# Ranking substitutions in a minibinder against a DUF374 domain-containing protein

The target was a DUF374 domain-containing protein from Desulfovibrionaceae.

Target sequence: MPLPIPLISSTLYHLYKVWCRTLRFEEIGREKLDELWDAGTPMVTCLWHDELFPLMHVRRNLQIIAVVSQSSDGEILAQVLEKLGLLTSRGSSSRGGVKALLRVARTMKKSHYLGCITVDGPRGPRHVAKEGAVFLAHRSNAKMVPIRIGMSNSYVFQKAWDKFQVPLPFSKIKIVFGEPYDLAEGELGNEYLENERLRLEDKLKALL

Starting minibinder: GIEESAQKAKEFMAEEGMRFVDFKAANFLIAFAYRDKGSPESLRMAQAVLDQADAILEVIERQ

Backbone model:
């Protein structure tokens, strides 16, 4: 008999917390993000999907709303994130993904929440930035904040599309916050989306 | 039909505070999601999404 999703999510939540307490974190460049947060500046943090494991160390004093897929794995992830204190916005289809982004934009407009998106998800290819983060930031008048997370020693799910990383206990984690930046002025055309997603991708690749 | 789809799109755009360019961008994202699935069926769906968005906006523009 398969375990119920709430029990799976609760077990994973507790395992995650214990696991993270063994990790040794170094943060580089967080000061600018904190300054903008305290000033009420809307921001969209942009990460690679495979680097997501230590997200809660980033979160600490922030209110975060994250975009999560509607799949069974996404439901487990959403419940774990919500137990950790994040809001989630869920999409059920290709059209549902856009609605999820619009919900994040509305939440950021109404309340002081940091938008969070893994920019190469949900289907990859790995480390190719998609247009969704640009759309979200443009709709929210938000700064883009690229974030990279380096893991000194990790187990890699080689068969997964993203080659998701789980850091070994007691290992070192380096979190690098990129310089917050504004999207170019302009309207959301196909060429604009392409240019800005490539700019984001280049910034993410350059951080590590 | 197309007129019914255009009315629904018009209502959606009003709810979300979208201009034509924003609606088109939203449909680019939908089409990109289909493209990323990669199958011949999904690629045809991606093109169909863009074609329908253009047709819808033409109907709305004529009103």
């Amino acid at each position: 008999m398969p375990l119920p999703i709430p029990l799976i999510s609760s077990t994973l939540y507790h395992l995650y917390k214990v696991w993270c307490r063994t990790l040794r974190f170094e943060e580089i460049g967080r000061e600018k993000l904190d300054e903008l947060w305290d000033a009420g500046t809307p921001m969209v943090t942009c990460l690679w999907h495979d680097e997501l494991f230590p997200l809660m160390h980033v979160r600490r004093n922030l209110q975060i709303i994250a975009v999560v897929s509607q799949s069974s794995d996404g439901e487990i992830l959403a419940q774990v994130l919500e137990k950790l204190g994040l809001l989630t916005s869920r999409g059920s289809s290709s059209r549902g993904g856009v609605k999820a982004l619009l919900r994040v934009a509305r939440t950021m407009k109404k309340s002081h929440y940091l938008g969070c998106i893994t920019v190469d998800g949900p289907r990859g290819p790995r480390h190719v930035a998609k247009e969704g983060a640009v759309f979200l930031a443009h709709r929210s008048n938000a700064k883009m904040v690229p974030i990279r997370i380096g893991m000194s020693n990790s187990y890699v799910f080689q068969k997964a599309w993203d080659k998701f990383q789980v850091p070994l206990p007691f290992s070192k984690i380096k979190i690098v916050f990129g310089e917050p930046y504004d999207l170019a002025e302009g309207e959301l055309g196909n060429e604009y989306l392409e240019n800005e997603r490539l700019r984001l991708e280049d910034k993410l690749k350059a951080l590590l | 039909g197309i007129e019914e789809s255009a009315q629904k799109a018009k209502e959606f755009m009003a709810e979300e505070g979208m201009r034509f360019v924003d609606f088109k961008a939203a449909n680019f994202l939908i089409a990109f999601a289909y493209r990323d699935k990669g199958s011949p069926e999904s690629l045809r769906m991606a093109q169909a999404v863009l074609d329908q968005a253009d047709a819808i906006l033409e109907v709305i523009e004529r009103q």

Every structure and outcome here came from a computational prediction, and none was measured in an assay.

## I30Q

The I30Q mutant was inferior to the starting design by the score. It put a polar amide in place of a branched hydrocarbon in the binder's second helix. Neither design could be placed on the target with confidence, so no particular contact explained the drop. The starting design remained the current lead.

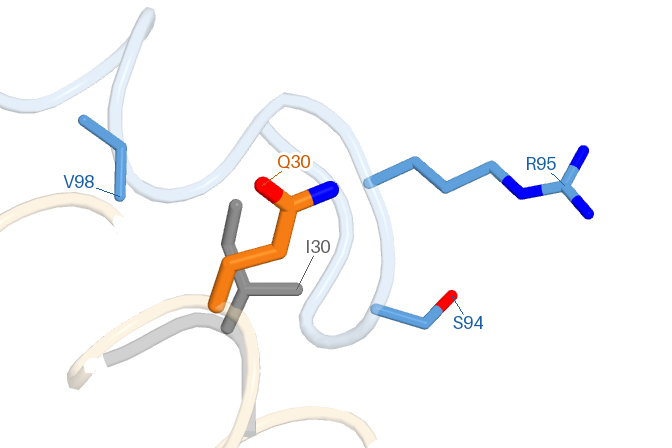
I30Q is shown with target S94, R95 and V98, with the old side chain in gray, the new one in orange and the target's residues in blue. The close-ups each come from a single predicted structure, whose polar contacts are dashed; only those that persist from model to model count as bonds in the text.

## E16D

E16D, in the binder's first helix, was computed to be unfavorable and was not kept. Aspartate preserved the negative charge but held it one methylene closer to the backbone. Reach may therefore have mattered, although the binding mode was uncertain with either acid.

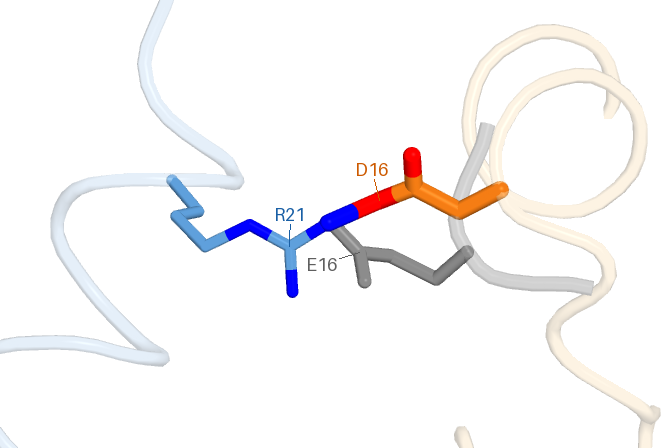
E16D appears with target R21, the old binder overlaid on the new pose.

## K37L

The modelled interaction got weaker with K37L. This substitution exchanged a flexible, positively charged side chain in helix 2 for a hydrophobic one. Without a dependable pose before or after, the cause stayed unclear, and the lysine was retained.

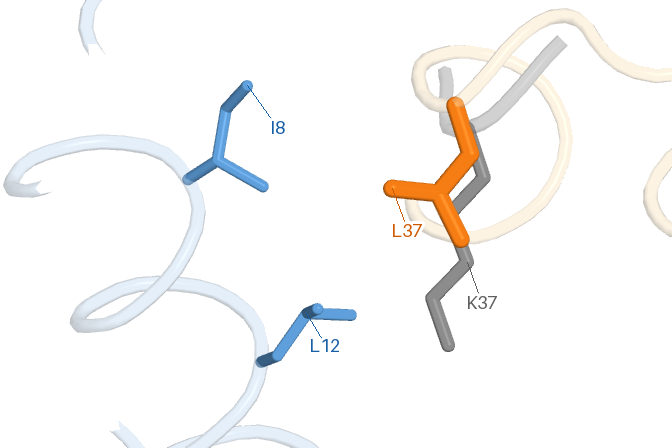
K37L is drawn with target I8 and L12, the old binder superimposed on the new pose.

## I30V

I30V was predicted to destabilize the complex, so the current lead stood. Valine kept isoleucine's branching and hydrophobicity with one carbon fewer. Together with I30Q, this suggested that both size and nonpolar character counted at this helix 2 position, though the poses were too uncertain to identify a packing partner.

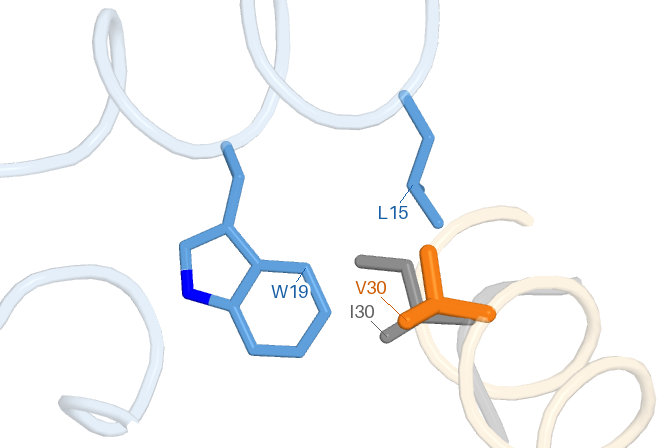
I30V is shown with target L15 and W19, the old binder aligned to the new pose.

## E16K

Reversing a charge in helix 1 with E16K was computed to be unfavorable. Glutamate had now outranked both a shorter acid and a long base, hinting that its length and charge worked together. No reliable structure of this mutant was available to check that inference. E16 stayed.

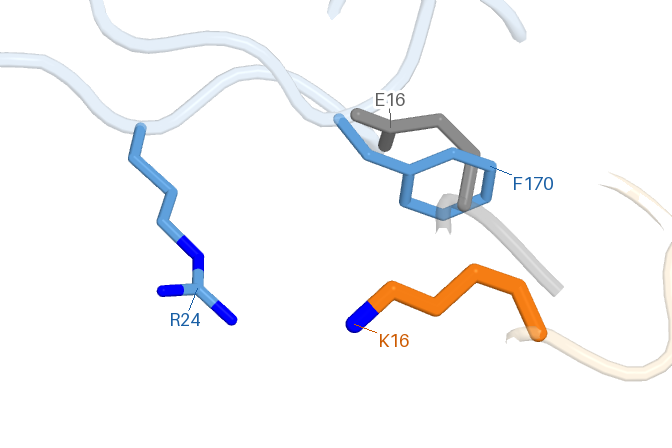
E16K appears with target R24 and F170, the old binder overlaid on the new pose.

## M18Q

M18Q was inferior to the current lead by the score and was set aside. The position lay in the loop between the binder's first and second helices. Glutamine is about as long as methionine but much more polar, so lost hydrophobicity was a possible cause, though neither pose was trustworthy.

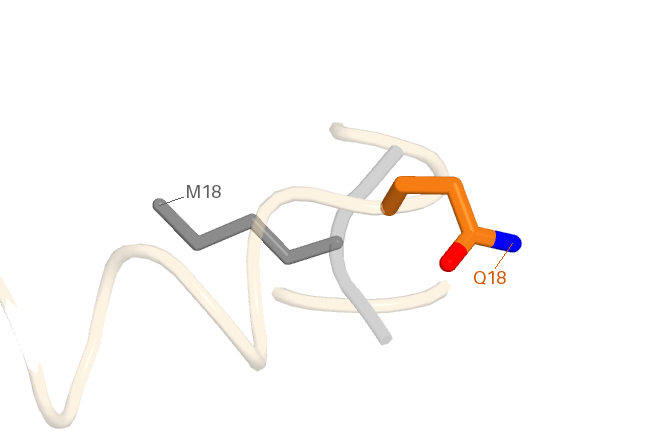
M18Q is shown with the old binder fitted onto the new pose and no target residue near enough to draw.

## Y34H

With Y34H in helix 2, the modelled interaction became weaker. Histidine offered a smaller, more polar ring with different hydrogen-bonding geometry. The binder's placement remained unresolved, leaving no way to tell which difference mattered, and tyrosine was kept.

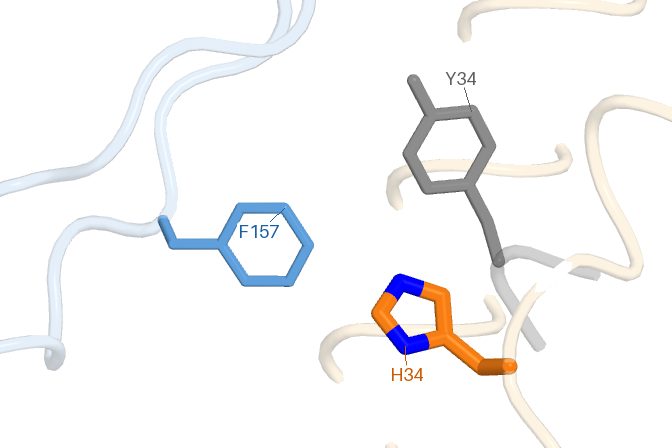
Y34H is drawn with target F157, the old binder superimposed on the new pose.

## F28V

F28V left the score essentially unchanged. Trading a large aromatic ring in helix 2 for a small hydrophobic group cost little, suggesting that the ring brought little net benefit. Neither version docked convincingly, and the starting design continued as the current lead.

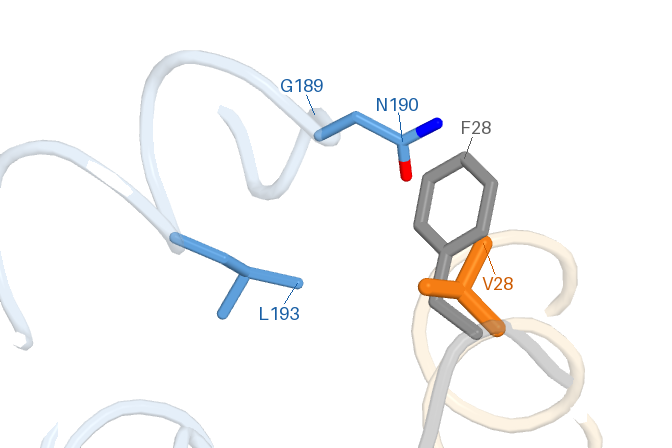
F28V is shown with target G189, N190 and L193.

## R19N

The R19N mutant was superior by the score and became the current lead. The substitution replaced a long cationic side chain in the binder's loop with a short, neutral amide. The arginine version had lacked a reliable pose, whereas the mutant could be placed on the target.

N19 itself made no consistent contact with the target, so direct interactions did not explain the gain. Asparagine tolerates backbone angles common in turns and may have helped the loop position the helices, but that was only an inference.

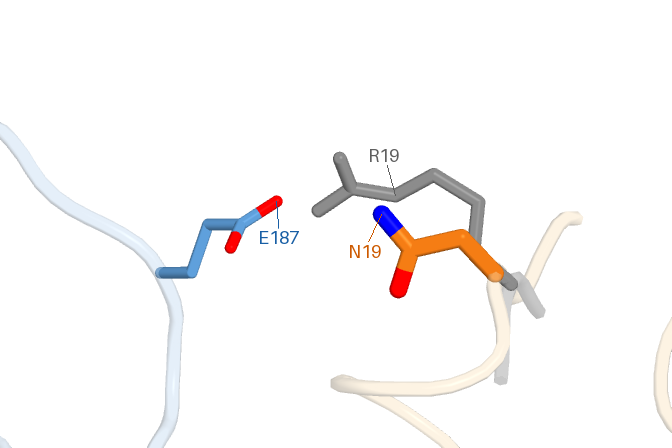
R19N is shown with target E187.

## F28K

F28K, added to the R19N design, was predicted to stabilize the complex greatly. The phenylalanine in helix 2 had rested against target G189, N190 and L193. Lysine kept the contact with target N190 and added a hydrogen bond to it. Elsewhere, a close approach between two positive charges, binder K37 and target R123, disappeared.

The site seemed to suit a flexible hydrogen-bond donor better than a hydrophobic group. That fitted the neutral result for valine, although valine had been tried before R19N was present. Relief of the charge repulsion may also have contributed. The mutant carrying R19N and F28K became the current lead.

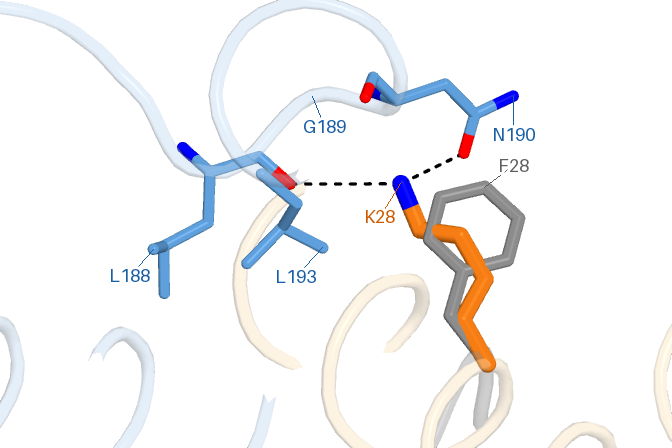
F28K appears with target L188, G189, N190 and L193.

## N19K

N19K was computed to be about neutral. The loop asparagine had only grazed target E187 in the current lead, while lysine formed a salt bridge with it. An ion pair between loops can cost as much in desolvation and lost flexibility as it returns, which may be why the new contact brought no advantage. With arginine having ranked below asparagine earlier, there was no sign that this position needed a positive charge. N19 was retained.

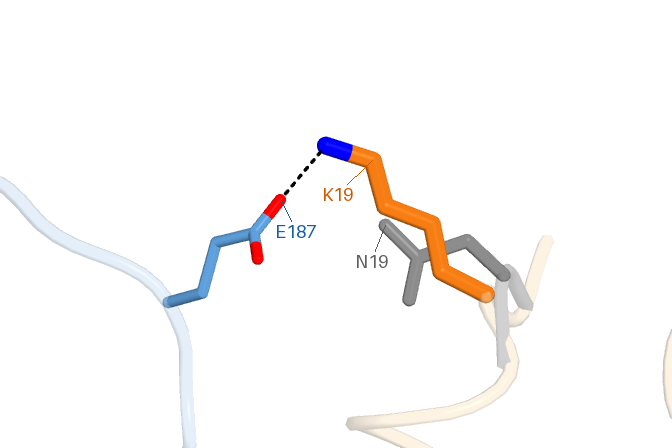
N19K is drawn with target E187.

## D36W

The modelled interaction got much weaker with D36W. The aspartate in helix 2 had formed a salt bridge with target K130, and with tryptophan the binder no longer had a well-defined placement. Losing the charge pair was a plausible cause, as was the difficulty of accommodating a bulky indole. This mutant could not separate the two, and it was dropped.

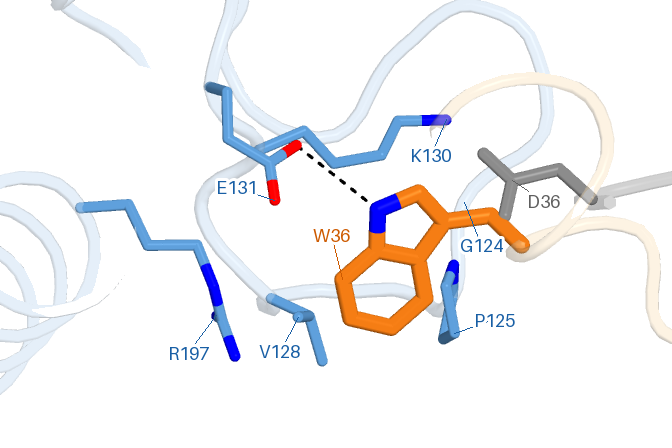
D36W is shown with target G124, P125, V128, K130, E131 and R197.

## A26M

A26M was far inferior to the current lead by the score. Alanine's methyl group in helix 2 had sat against the ring of target F135, whereas the methionine mutant could not be positioned reliably. Where an alanine already touches the target, there is often little room for more. The longer side chain probably crowded the interface despite being hydrophobic, and alanine stayed.

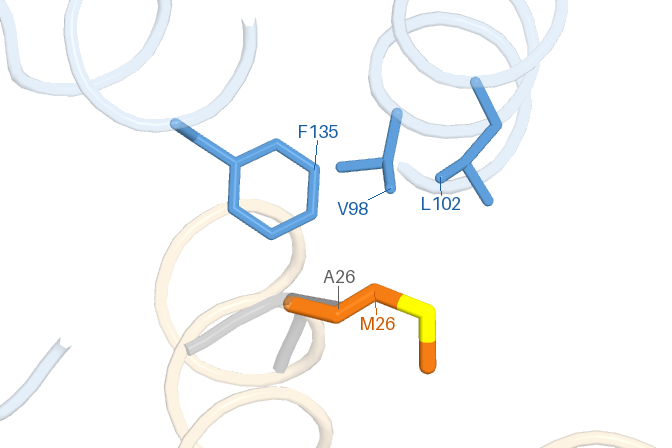
A26M appears with target V98, L102 and F135.

## E16M

E16M was predicted to destabilize the complex severely and was not carried forward. In the current lead, this helix 1 glutamate lay against target L102, formed a salt bridge with target R106 and made a backbone hydrogen bond to target R139. Methionine preserved the hydrogen bond and touched both L102 and R106, but it could not supply the salt bridge. Binder M18 also lost its packing against target L102.

A carboxylate able to reach target R106 thus appeared important. The same reading fitted the earlier mutants, since aspartate was shorter and lysine carried the opposite charge, though their poses had been uncertain.

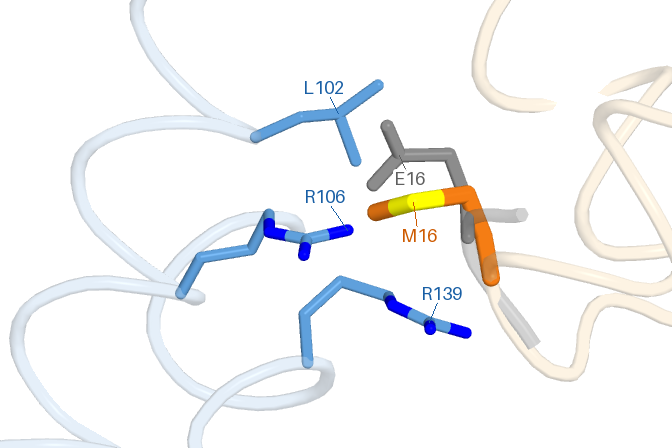
E16M is shown with target L102, R106 and R139.

## D22T

D22T, early in helix 2, was computed to be unfavorable. Aspartate had paired with target R139 in a salt bridge, while threonine made only glancing contact with target F135, R139 and L188. Those light contacts apparently did not make up for the charge pair, and threonine's β-branching may have suited the helix poorly. The current lead kept D22.

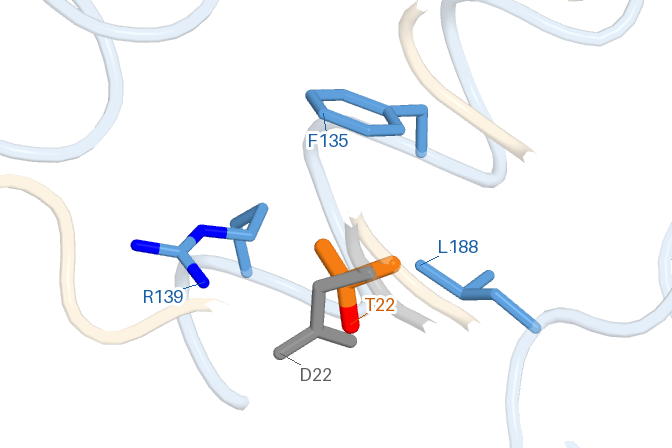
D22T is drawn with target F135, R139 and L188.

## F32D

The modelled interaction got much stronger with F32D. The phenylalanine in helix 2 had leaned on target E131. Aspartate placed a negative charge near that same glutamate, which alone would be expected to repel it. However, binder K28, one helical turn away, gained a salt bridge with target E131.

The benefit therefore seemed indirect. Removing the ring may have given K28 access to the glutamate, and D32 may have helped orient the lysine. No other residue was tried here, so it remained open whether the acid itself helped. F32D joined R19N and F28K in the current lead.

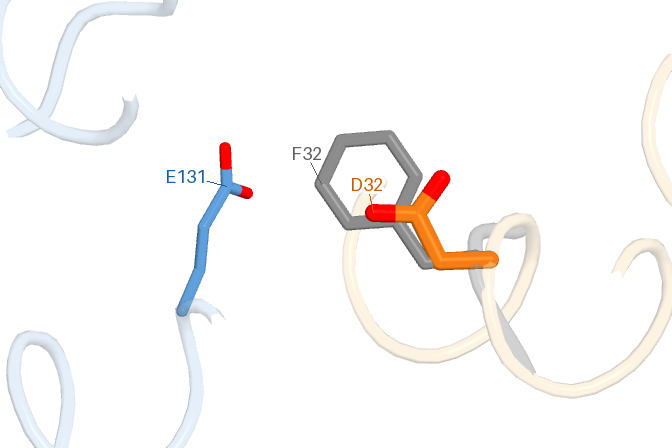
F32D is shown with target E131.

## Y34F

Y34F was computed to be highly unfavorable, although it removed only a hydroxyl from helix 2. Both rings lay against target S94, so the local contacts did not explain the size of the drop. Farther away, binder F12 in helix 1 lost its contact with target L102, hinting at a shift in how the binder sat. Histidine had also ranked below tyrosine, consistent with a preference for the complete phenol group. The current lead was unchanged.

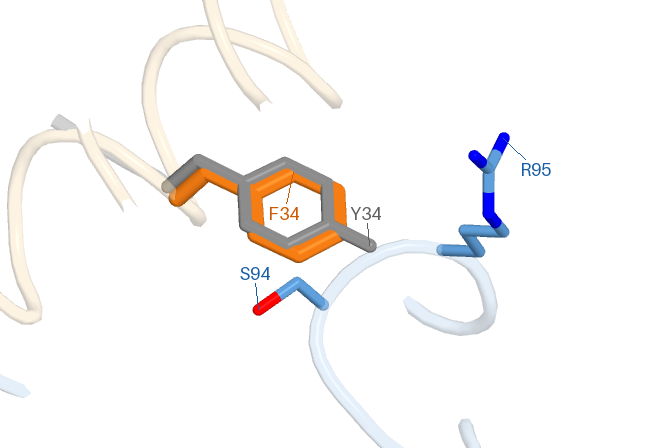
Y34F appears with target S94 and R95.

## L29I

The L29I mutant was inferior by the score and was not adopted. From the middle of helix 2, leucine had contacted target V98, E131, G132 and F135. Isoleucine held on to V98 and F135 but lost E131 and G132. Because the two side chains are isomers, shape was the likely cause: moving the branch toward the backbone seemed to leave part of this patch uncovered.

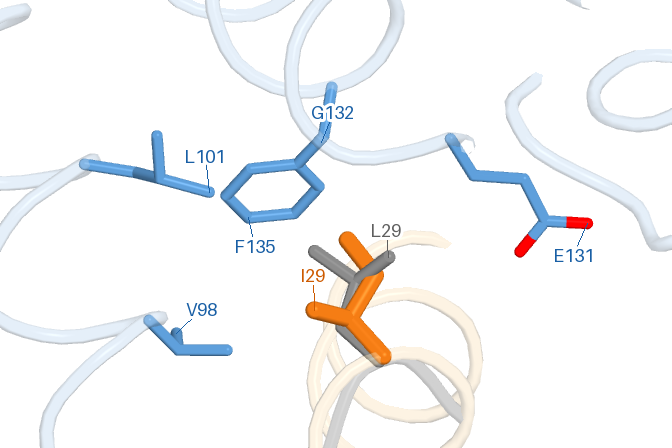
L29I is shown with target V98, L101, E131, G132 and F135.

## The design with R19N, F28K and F32D

The best design of the series carried R19N, F28K and F32D. It was far superior to the starting design by the score, and its interface was predicted with confidence.

Final sequence: GIEESAQKAKEFMAEEGMNFVDFKAANKLIADAYRDKGSPESLRMAQAVLDQADAILEVIERQ

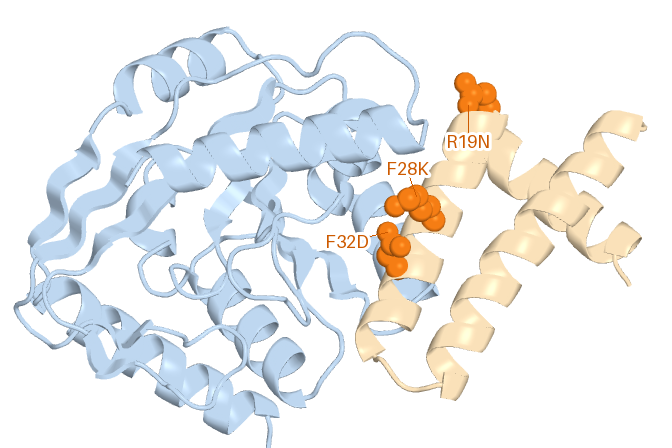
The whole final complex is shown with the target in pale blue, the binder in pale orange and the side chains changed by R19N, F28K and F32D as orange spheres.

## What the predictions favored against this target

Binder helix 2 carried most of the modelled interface, and its middle favored closely fitted nonpolar side chains. Binder A25, A26 and L29 met target F135, binder L29 and I30 covered target V98, and binder V21 and A25 reached target L188. Farther along, binder A33 and Y34 lay against target S94. Outside that helix, binder F12 and M18 packed against target L102. Among the residues compared, the predictions preferred methionine at binder position 18, a small alanine at 26, leucine at 29, isoleucine at 30 and tyrosine at 34.

Around that core, they favored acids facing the target's basic residues: binder E16 with target R106, binder D22 with target R139, and binder D36 with target K130. Near target E131 and N190, lysine at binder position 28 and aspartate at 32 were much preferred to phenylalanines. At binder loop position 19, asparagine sufficed without a lasting contact, and lysine did about as well.

The predictions argued against adding bulk at binder position 26, replacing the salt-bridging acids, or assuming that conservative swaps at 16, 29, 30 and 34 were harmless. They also discouraged judging a charge in isolation. In the best design, binder D32 sat near target E131 and binder K37 was again close to target R123, yet each had outranked the hydrophobic alternative it was compared with.